# Reading a nanobody interface on an ArsR/SmtB regulator

An arginine projects from a helix of the target, a metalloregulator of the ArsR/SmtB transcription factor family, offering a binder both a positive charge and a long aliphatic stem. The binder here is a 116-residue nanobody. Nothing was tested at the bench: all structures and effects on binding are a model's predictions.

Target sequence: MHLVPPDRAHQRAIDHHTVCDAIEGIGDRGQVCTWSERFALLADPGRLSLLLAVHRAGPIAVSDLALATGIRDTAVSQALRLLRASGAVHAAKDGRIVRYSLCDPEIARLLDAMPTAATAPPPA

Starting nanobody: EVQLVESGGGLVQPGRSLTLSCAASGFTFSDYLTGWYRQAPGKQRELVAAILDDVAVYADSVKGRFTISRDNAKNSIYLQMNSLRPEDTALYYCAADTGEGGLDYWGQGTQVTVSS

Modelled complex:
Amino acid sequence: MHLVPPDRAHQRAIDHHTVCDAIEGIGDRGQVCTWSERFALLADPGRLSLLLAVHRAGPIAVSDLALATGIRDTAVSQALRLLRASGAVHAAKDGRIVRYSLCDPEIARLLDAMPTAATAPPPA
Amino acid sequence: EVQLVESGGGLVQPGRSLTLSCAASGFTFSDYLTGWYRQAPGKQRELVAAILDDVAVYADSVKGRFTISRDNAKNSIYLQMNSLRPEDTALYYCAADTGEGGLDYWGQGTQVTVSS
Repeated sequence: MHLVPPDRAHQRAIDHHTVCDAIEGIGDRGQVCTWSERFALLADPGRLSLLLAVHRAGPIAVSDLALATGIRDTAVSQALRLLRASGAVHAAKDGRIVRYSLCDPEIARLLDAMPTAATAPPPA
Repeated sequence: EVQLVESGGGLVQPGRSLTLSCAASGFTFSDYLTGWYRQAPGKQRELVAAILDDVAVYADSVKGRFTISRDNAKNSIYLQMNSLRPEDTALYYCAADTGEGGLDYWGQGTQVTVSS
């Protein structure tokens, strides 16, 4: 089994090619960790609602997000700080107002794939 | 009165490990964005790790080496720092965003020095 790491290369496989195919499917371990972090960001209904709103309507201010989602301004601000630290959103100042936009293209693709009550644009 | 008290800093050799602790009084960590920041001399304070609702995020420079965790029973957060490098040398701060009119709470800092 040519893709099996040396520390496991002496273990017997039931189906030799399926182990190598599975390793290829897993791919890079760093990417698995990066994707796992993205899914953890999406796994909360409040954060997911904020990301959907930012994706659709960004650049958008904290108070407008709070109005749209029904989440308290302080909780919206805390979630956006986490999302900005993760690289999911970008904050931009316009005078006194800070507005947020989605800036992780992989999160954007995941959100676009979600079935919603609002219709997605039809494929071209 | 809100207080954040860091501990666990020190002088260590490269490649070694340290665990930082931060205990809070006057509020409960579990409901707030909390985390660790660091400032090296002459540099801006930067995020190291933060946690909210059991979701952790990390600076790119520490991913895979540092782990943030929270113990709600002890009202504390921790930073496990493995494979330490000289560039990790900094004053490390515990911080909490309480969401009260932009008020953030900071500890006094604990020094981590990574040197041969």

Numbering runs sequentially along each chain and follows no antibody scheme. The arginine is target R81, which initially forms salt bridges with binder D97 and D104 in CDR3. Its neighbour, target L82, meets binder L33 of CDR1 and L52, V55 and V57 of CDR2. From the binder's framework, L47 rests on target A85 and K63 pairs with target E37. Each mutant is made from the best design so far, the incumbent, and judged against it.

## CDR2 and CDR3 along the R81 helix

The first mutant combines V57→N and G99→R. Binder V57 lies against target L82 and S86, while G99 only grazes target T74 and Q78. With these changes, the binder is predicted to grip the target far worse. The model cannot place it reliably, so any reason is an inference: asparagine may suit the leucine surface poorly, or arginine may be unwelcome near an already positive helix.

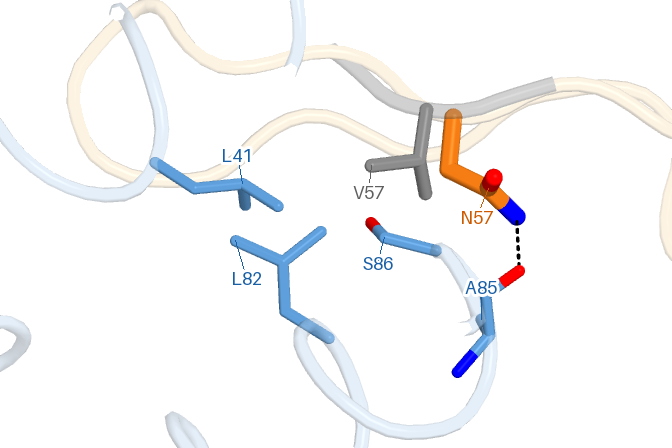
Binder V57→N beside target L41, L82, A85 and S86, with the old side chain gray, the new one orange and target residues blue. These views use one predicted model apiece and draw its polar contacts as dashes; a bond that most other predictions lack is treated as absent in the text.

Next come D97→G and L103→D. Besides its salt bridge, binder D97 packs against target R81 and makes a backbone hydrogen bond to target Q78; binder L103 has no lasting contact. Predicted affinity improves over the incumbent, and both changes are carried forward.

G97 only brushes those target residues, but binder Y32 and L52 now pack against Q78, and binder L33 gains a backbone hydrogen bond to it. A close approach of like charges, binder D53 and target D44, disappears, as does the contact of binder V55 with target R47. Removing a side chain may let the loops settle differently, though the contribution of D103 cannot be separated out.

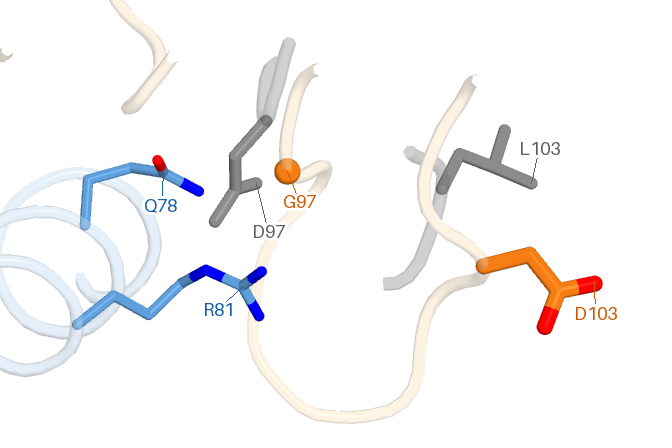
Binder D97→G and L103→D, with target Q78 and R81.

## Around target Q78 and L82

L33→Y and L52→K alter two binder leucines that both touch target Q78 and L82, with L33 also lying against target R81. Per the model, binding moves sharply downward, and no dependable pose emerges. Tyrosine may be too large here, and lysine would bring a charge onto a hydrophobic surface.

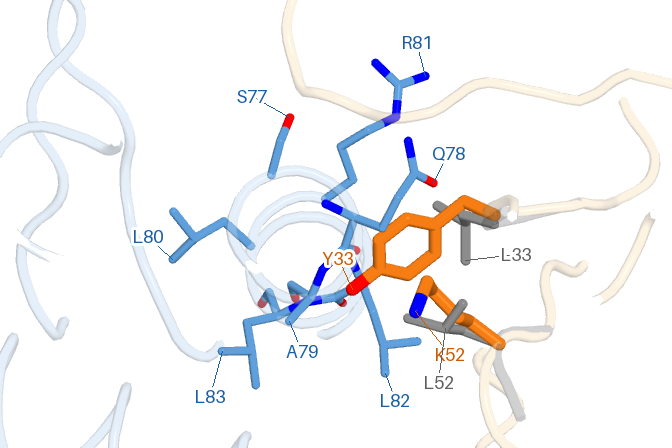
Binder L33→Y and L52→K laid onto the earlier design's pose, with target S77 through L83.

D31→R and T98→G replace binder residues that each just reach target Q78. By the model's reckoning, this mutant is about as good a binder as the incumbent, which stays. R31 comes near the like charge of target R72, and G98 skims target R81. Neither original side chain appears to contribute much.

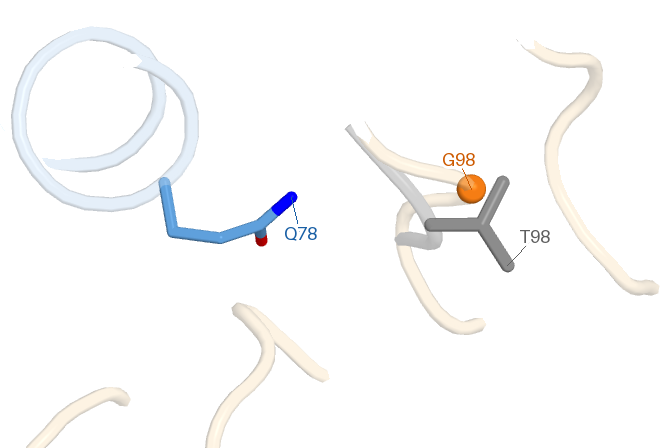
Binder T98→G, with target Q78.

L33→I is paired with E100→L. Binder L33 sits against target Q78, R81 and L82, while binder E100 has a backbone hydrogen bond to target S77 and leans on target V98. The mutant is expected to bind far worse, and its placement is uncertain. Isoleucine branches closer to the backbone than leucine and might disturb the bond to Q78, but losing the glutamate could matter just as much.

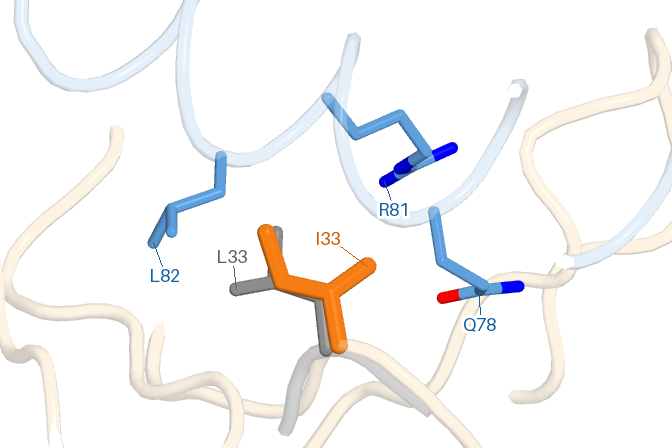
Binder L33→I, with target Q78, R81 and L82.

Y32→S and G97→W remove one aromatic ring and add another. Binder Y32 rests on target Q78, and G97 lightly touches target Q78 and R81. In the prediction, this mutant performs worse than the incumbent. S32 keeps little contact with Q78, whereas W97 packs against target S77, Q78 and R81 and makes a backbone hydrogen bond to Q78. Either the new contacts fail to repay the lost tyrosine, or the tryptophan's bulk may carry its own cost.

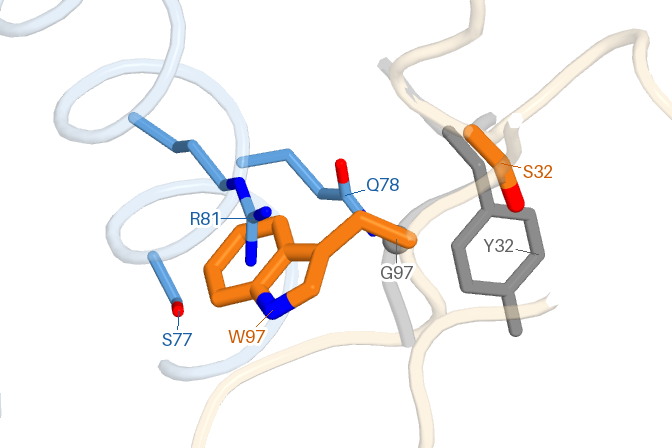
Binder G97→W and Y32→S, with target S77, Q78 and R81.

## The CDR2 patch and the CDR3 loop

V55→H and V57→Q make two binder valines polar. In the incumbent, V55 contacts target A40 and L82, and V57 contacts target A85 and S86. With this pair, the modelled binder grips the target worse. There is no trustworthy pose to inspect, but polar groups pay to shed water, and this largely nonpolar patch may offer little in return.

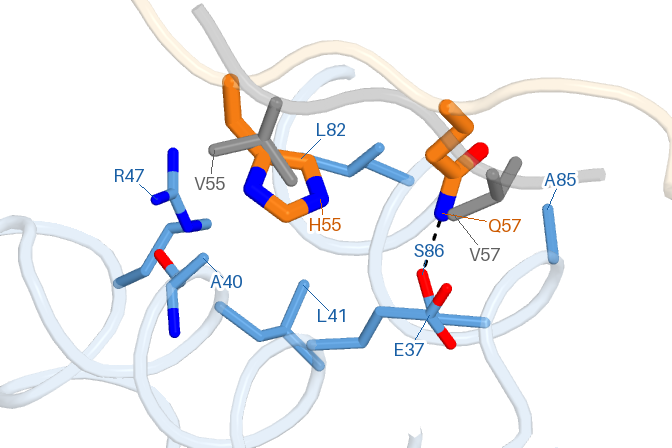
Binder V55→H and V57→Q, with target residues including A40, L82, A85 and S86.

Y32→S returns, now with E100→Y. Binder Y32 covers target Q78, and E100 meets target S77 and V98. Predicted affinity shows a large decline from the incumbent, and the model settles on no clear arrangement. Both mutants lacking Y32 have fared poorly, as have both lacking E100, although neither loss is tested alone.

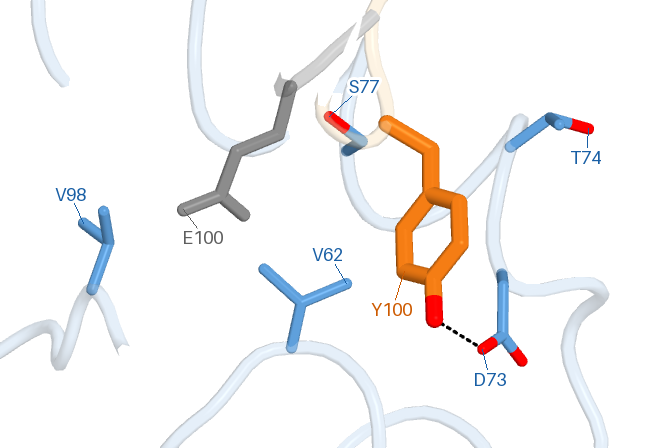
Binder E100→Y, with target V62, D73, T74, S77 and V98.

V55→Y and T98→Y introduce two tyrosines. Binder V55 lies on target A40 and L82, while T98 hardly reaches target Q78. Per the model, binding moves neither up nor down, so the incumbent remains. Y55 keeps the valine's contacts, adds target L41 and R47, and hydrogen bonds to the backbone of target E37. Y98 makes a backbone hydrogen bond to target R81. There seems to be room for both rings, but the contacts do not explain why no gain follows.

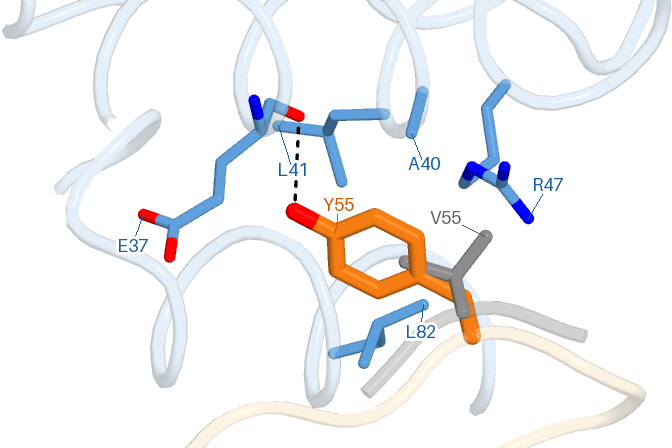
Binder V55→Y, with target E37, A40, L41, R47 and L82.

T34→M and G101→D change two binder residues with no stable hold on the target. By the model's reckoning, the mutant is a stronger binder, and it becomes the incumbent. M34 still makes no lasting contact, while D101 grazes target K93, R96 and V98. An acid near two basic residues plausibly adds electrostatic attraction, though methionine could also help by altering packing within the nanobody.

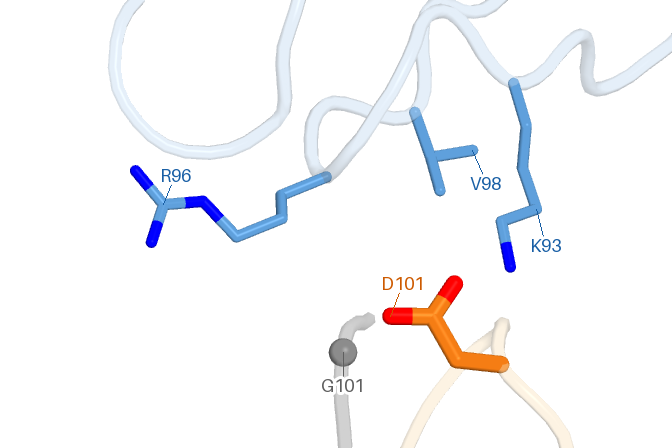
Binder G101→D with target K93, R96 and V98, the old binder laid onto the new pose.

## The helix face from target Q78 to S86

V57→T comes with G97→W. Binder V57 rests on target A85 and S86, and G97 now has a backbone hydrogen bond to target Q78. The mutant is expected to bind worse. T57 retains the packing and adds a hydrogen bond to target E37. W97 keeps the Q78 bond and leans on target R81, but binder G99 loses its backbone hydrogen bond to R81. This second decline with W97 suggests that bulk there hinders the loop's fit.

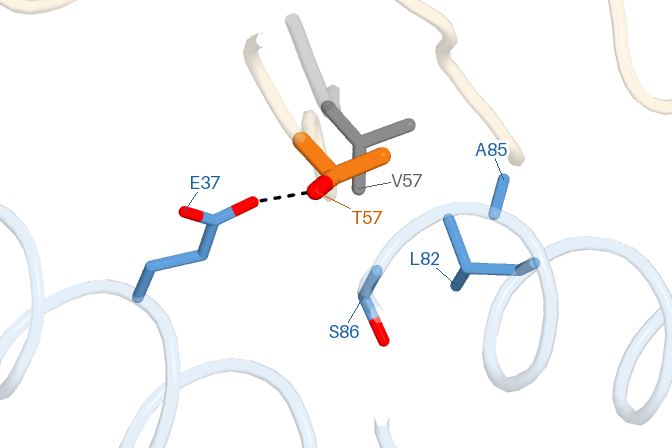
Binder V57→T, with target E37, L82, A85 and S86.

L33→F and G97→D enlarge the leucine and restore the original aspartate. Both old binder residues make backbone hydrogen bonds to target Q78, and L33 also packs against target R81 and L82. In the model, the mutant performs worse than the incumbent.

Both Q78 bonds survive, F33 additionally reaches target A85, D97 regains its packing and salt bridge with R81, and binder E100 meets target T74. Yet the backbone bond from binder G99 to R81 is lost again. The seating of the loop may matter more than added side-chain contacts.

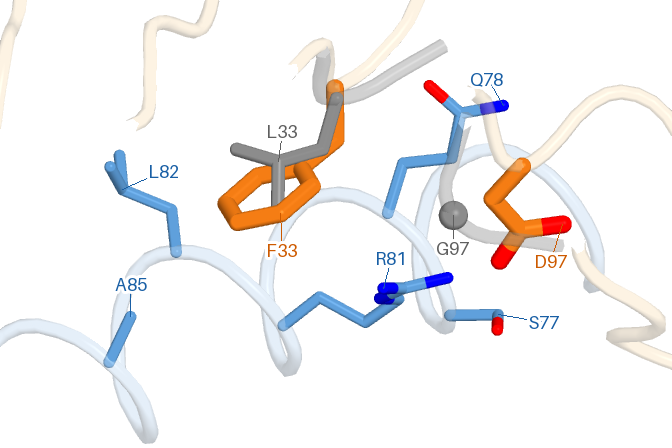
Binder L33→F and G97→D, with target S77, Q78, R81, L82 and A85.

G97→T and G99→E give side chains to two binder glycines that make backbone hydrogen bonds to target Q78 and R81, respectively. Computed binding moves steeply downward. T97 packs against R81, and E99 against target S77 and R81, but both backbone bonds are gone. Binder Y32 also leaves Q78, while binder D31 gains a backbone bond to it. Glycine's small size and flexibility probably allow a close approach at one or both positions.

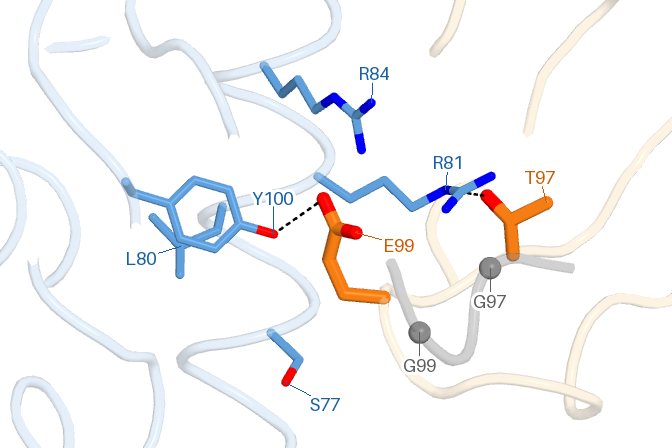
Binder G99→E and G97→T, with target S77, L80, R81, R84 and Y100.

## Between the helix and the target's strands

L52→Q accompanies D101→W. Binder L52 packs against target Q78 and L82, and D101 sits at the edge of target K93, R96 and V98. The model predicts a far weaker grip and offers no reliable geometry. The mutant gives up both a hydrophobic partner for L82 and an acid near basic residues, and either loss could be responsible.

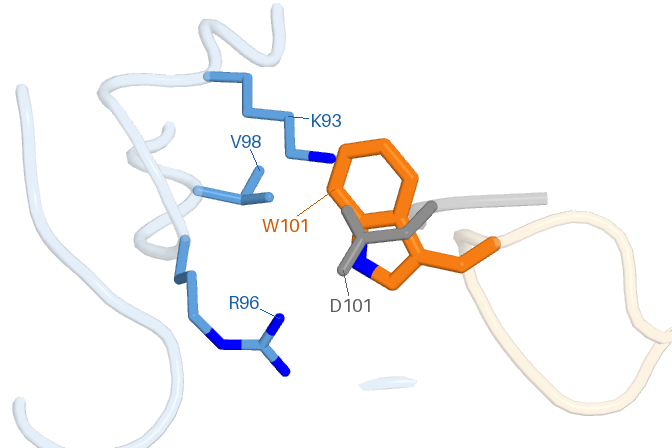
Binder D101→W, with target K93, R96 and V98.

G102→D and D104→L shift an acid along CDR3. Binder G102 has no persistent contact, whereas D104 forms a salt bridge with target R81. Predicted affinity improves over the incumbent, and both changes are kept.

D102 makes a backbone hydrogen bond to R81, packs and forms a salt bridge with target R84, and hydrogen bonds to target Y100. L104 only brushes R81. The acid seems better placed at 102, where it can link the helix to a neighbouring strand, although the two changes are not tested separately.

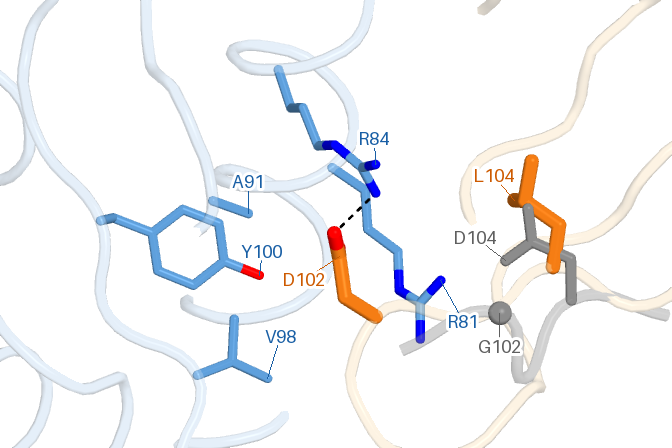
Binder G102→D and D104→L with target R81, R84, A91, V98 and Y100, the old binder laid onto the new pose.

L33→T and D102→R shorten one binder residue and reverse the charge of another. L33 contacts target Q78, R81 and L82, and D102 engages target R81, R84 and Y100. Per the model, binding moves a long way downward.

T33 still packs against R81 and L82 and hydrogen bonds to the Q78 backbone, but R102 holds no steady contact, plausibly because R84 repels it. Binder Y32 loses Q78, and binder G97 loses its backbone bonds to Q78 and R81. New backbone bonds from binder D31 to Q78 and binder E100 to R81, plus a salt bridge from binder D101 to R81, apparently do not compensate.

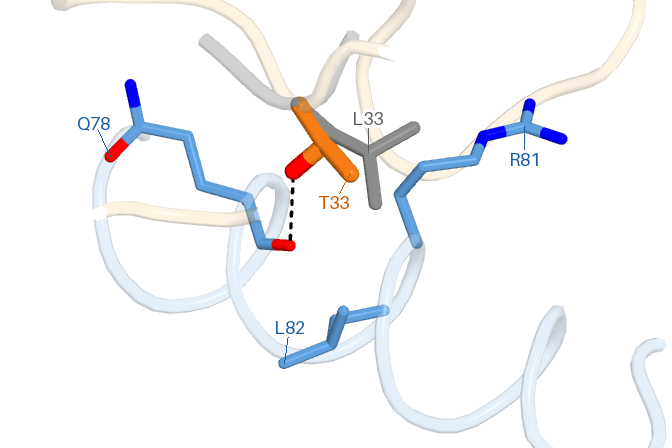
Binder L33→T, with target Q78, R81 and L82.

## The whole interface

The best design carries T34→M, D97→G, G101→D, G102→D, L103→D and D104→L. It is predicted to bind far better than the start, with moderate confidence in the modelled interface.

Final nanobody: EVQLVESGGGLVQPGRSLTLSCAASGFTFSDYLMGWYRQAPGKQRELVAAILDDVAVYADSVKGRFTISRDNAKNSIYLQMNSLRPEDTALYYCAAGTGEDDDLYWGQGTQVTVSS

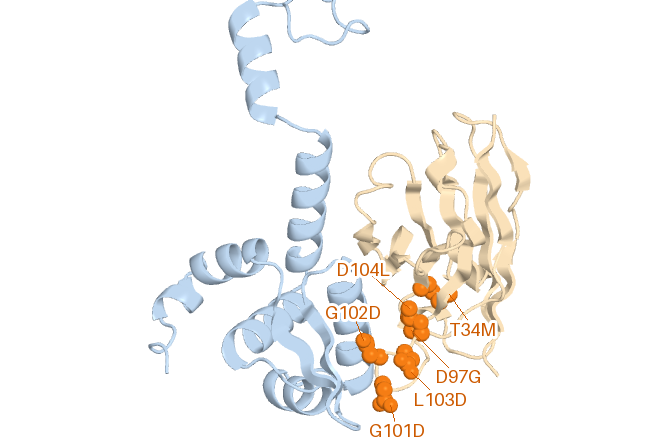
The final complex, with the target pale blue, the binder pale orange and side chains that differ from the start as orange spheres.

The predictions favor hydrophobic cover for target L82 and A85, supplied by binder L33, L47, L52, V55 and V57, with binder Y32 against target Q78 and binder K63 paired with target E37. Position 55 also appears to accept tyrosine. In CDR3, they favor glycines at 97 and 99, which bring the backbone close to target Q78 and R81, followed by an acidic stretch that puts D101 near target K93 and R96, D102 against target R84 and Y100, and D103 in a backbone hydrogen bond with R81.

Because every change comes paired with another, advice on single positions remains an inference. Within that limit, the predictions argue against replacing binder L33, Y32 or E100, putting polar side chains at 52 or 57, adding side chains at 97 or 99, and exchanging the acids at 101 and 102 for bulky or positive residues.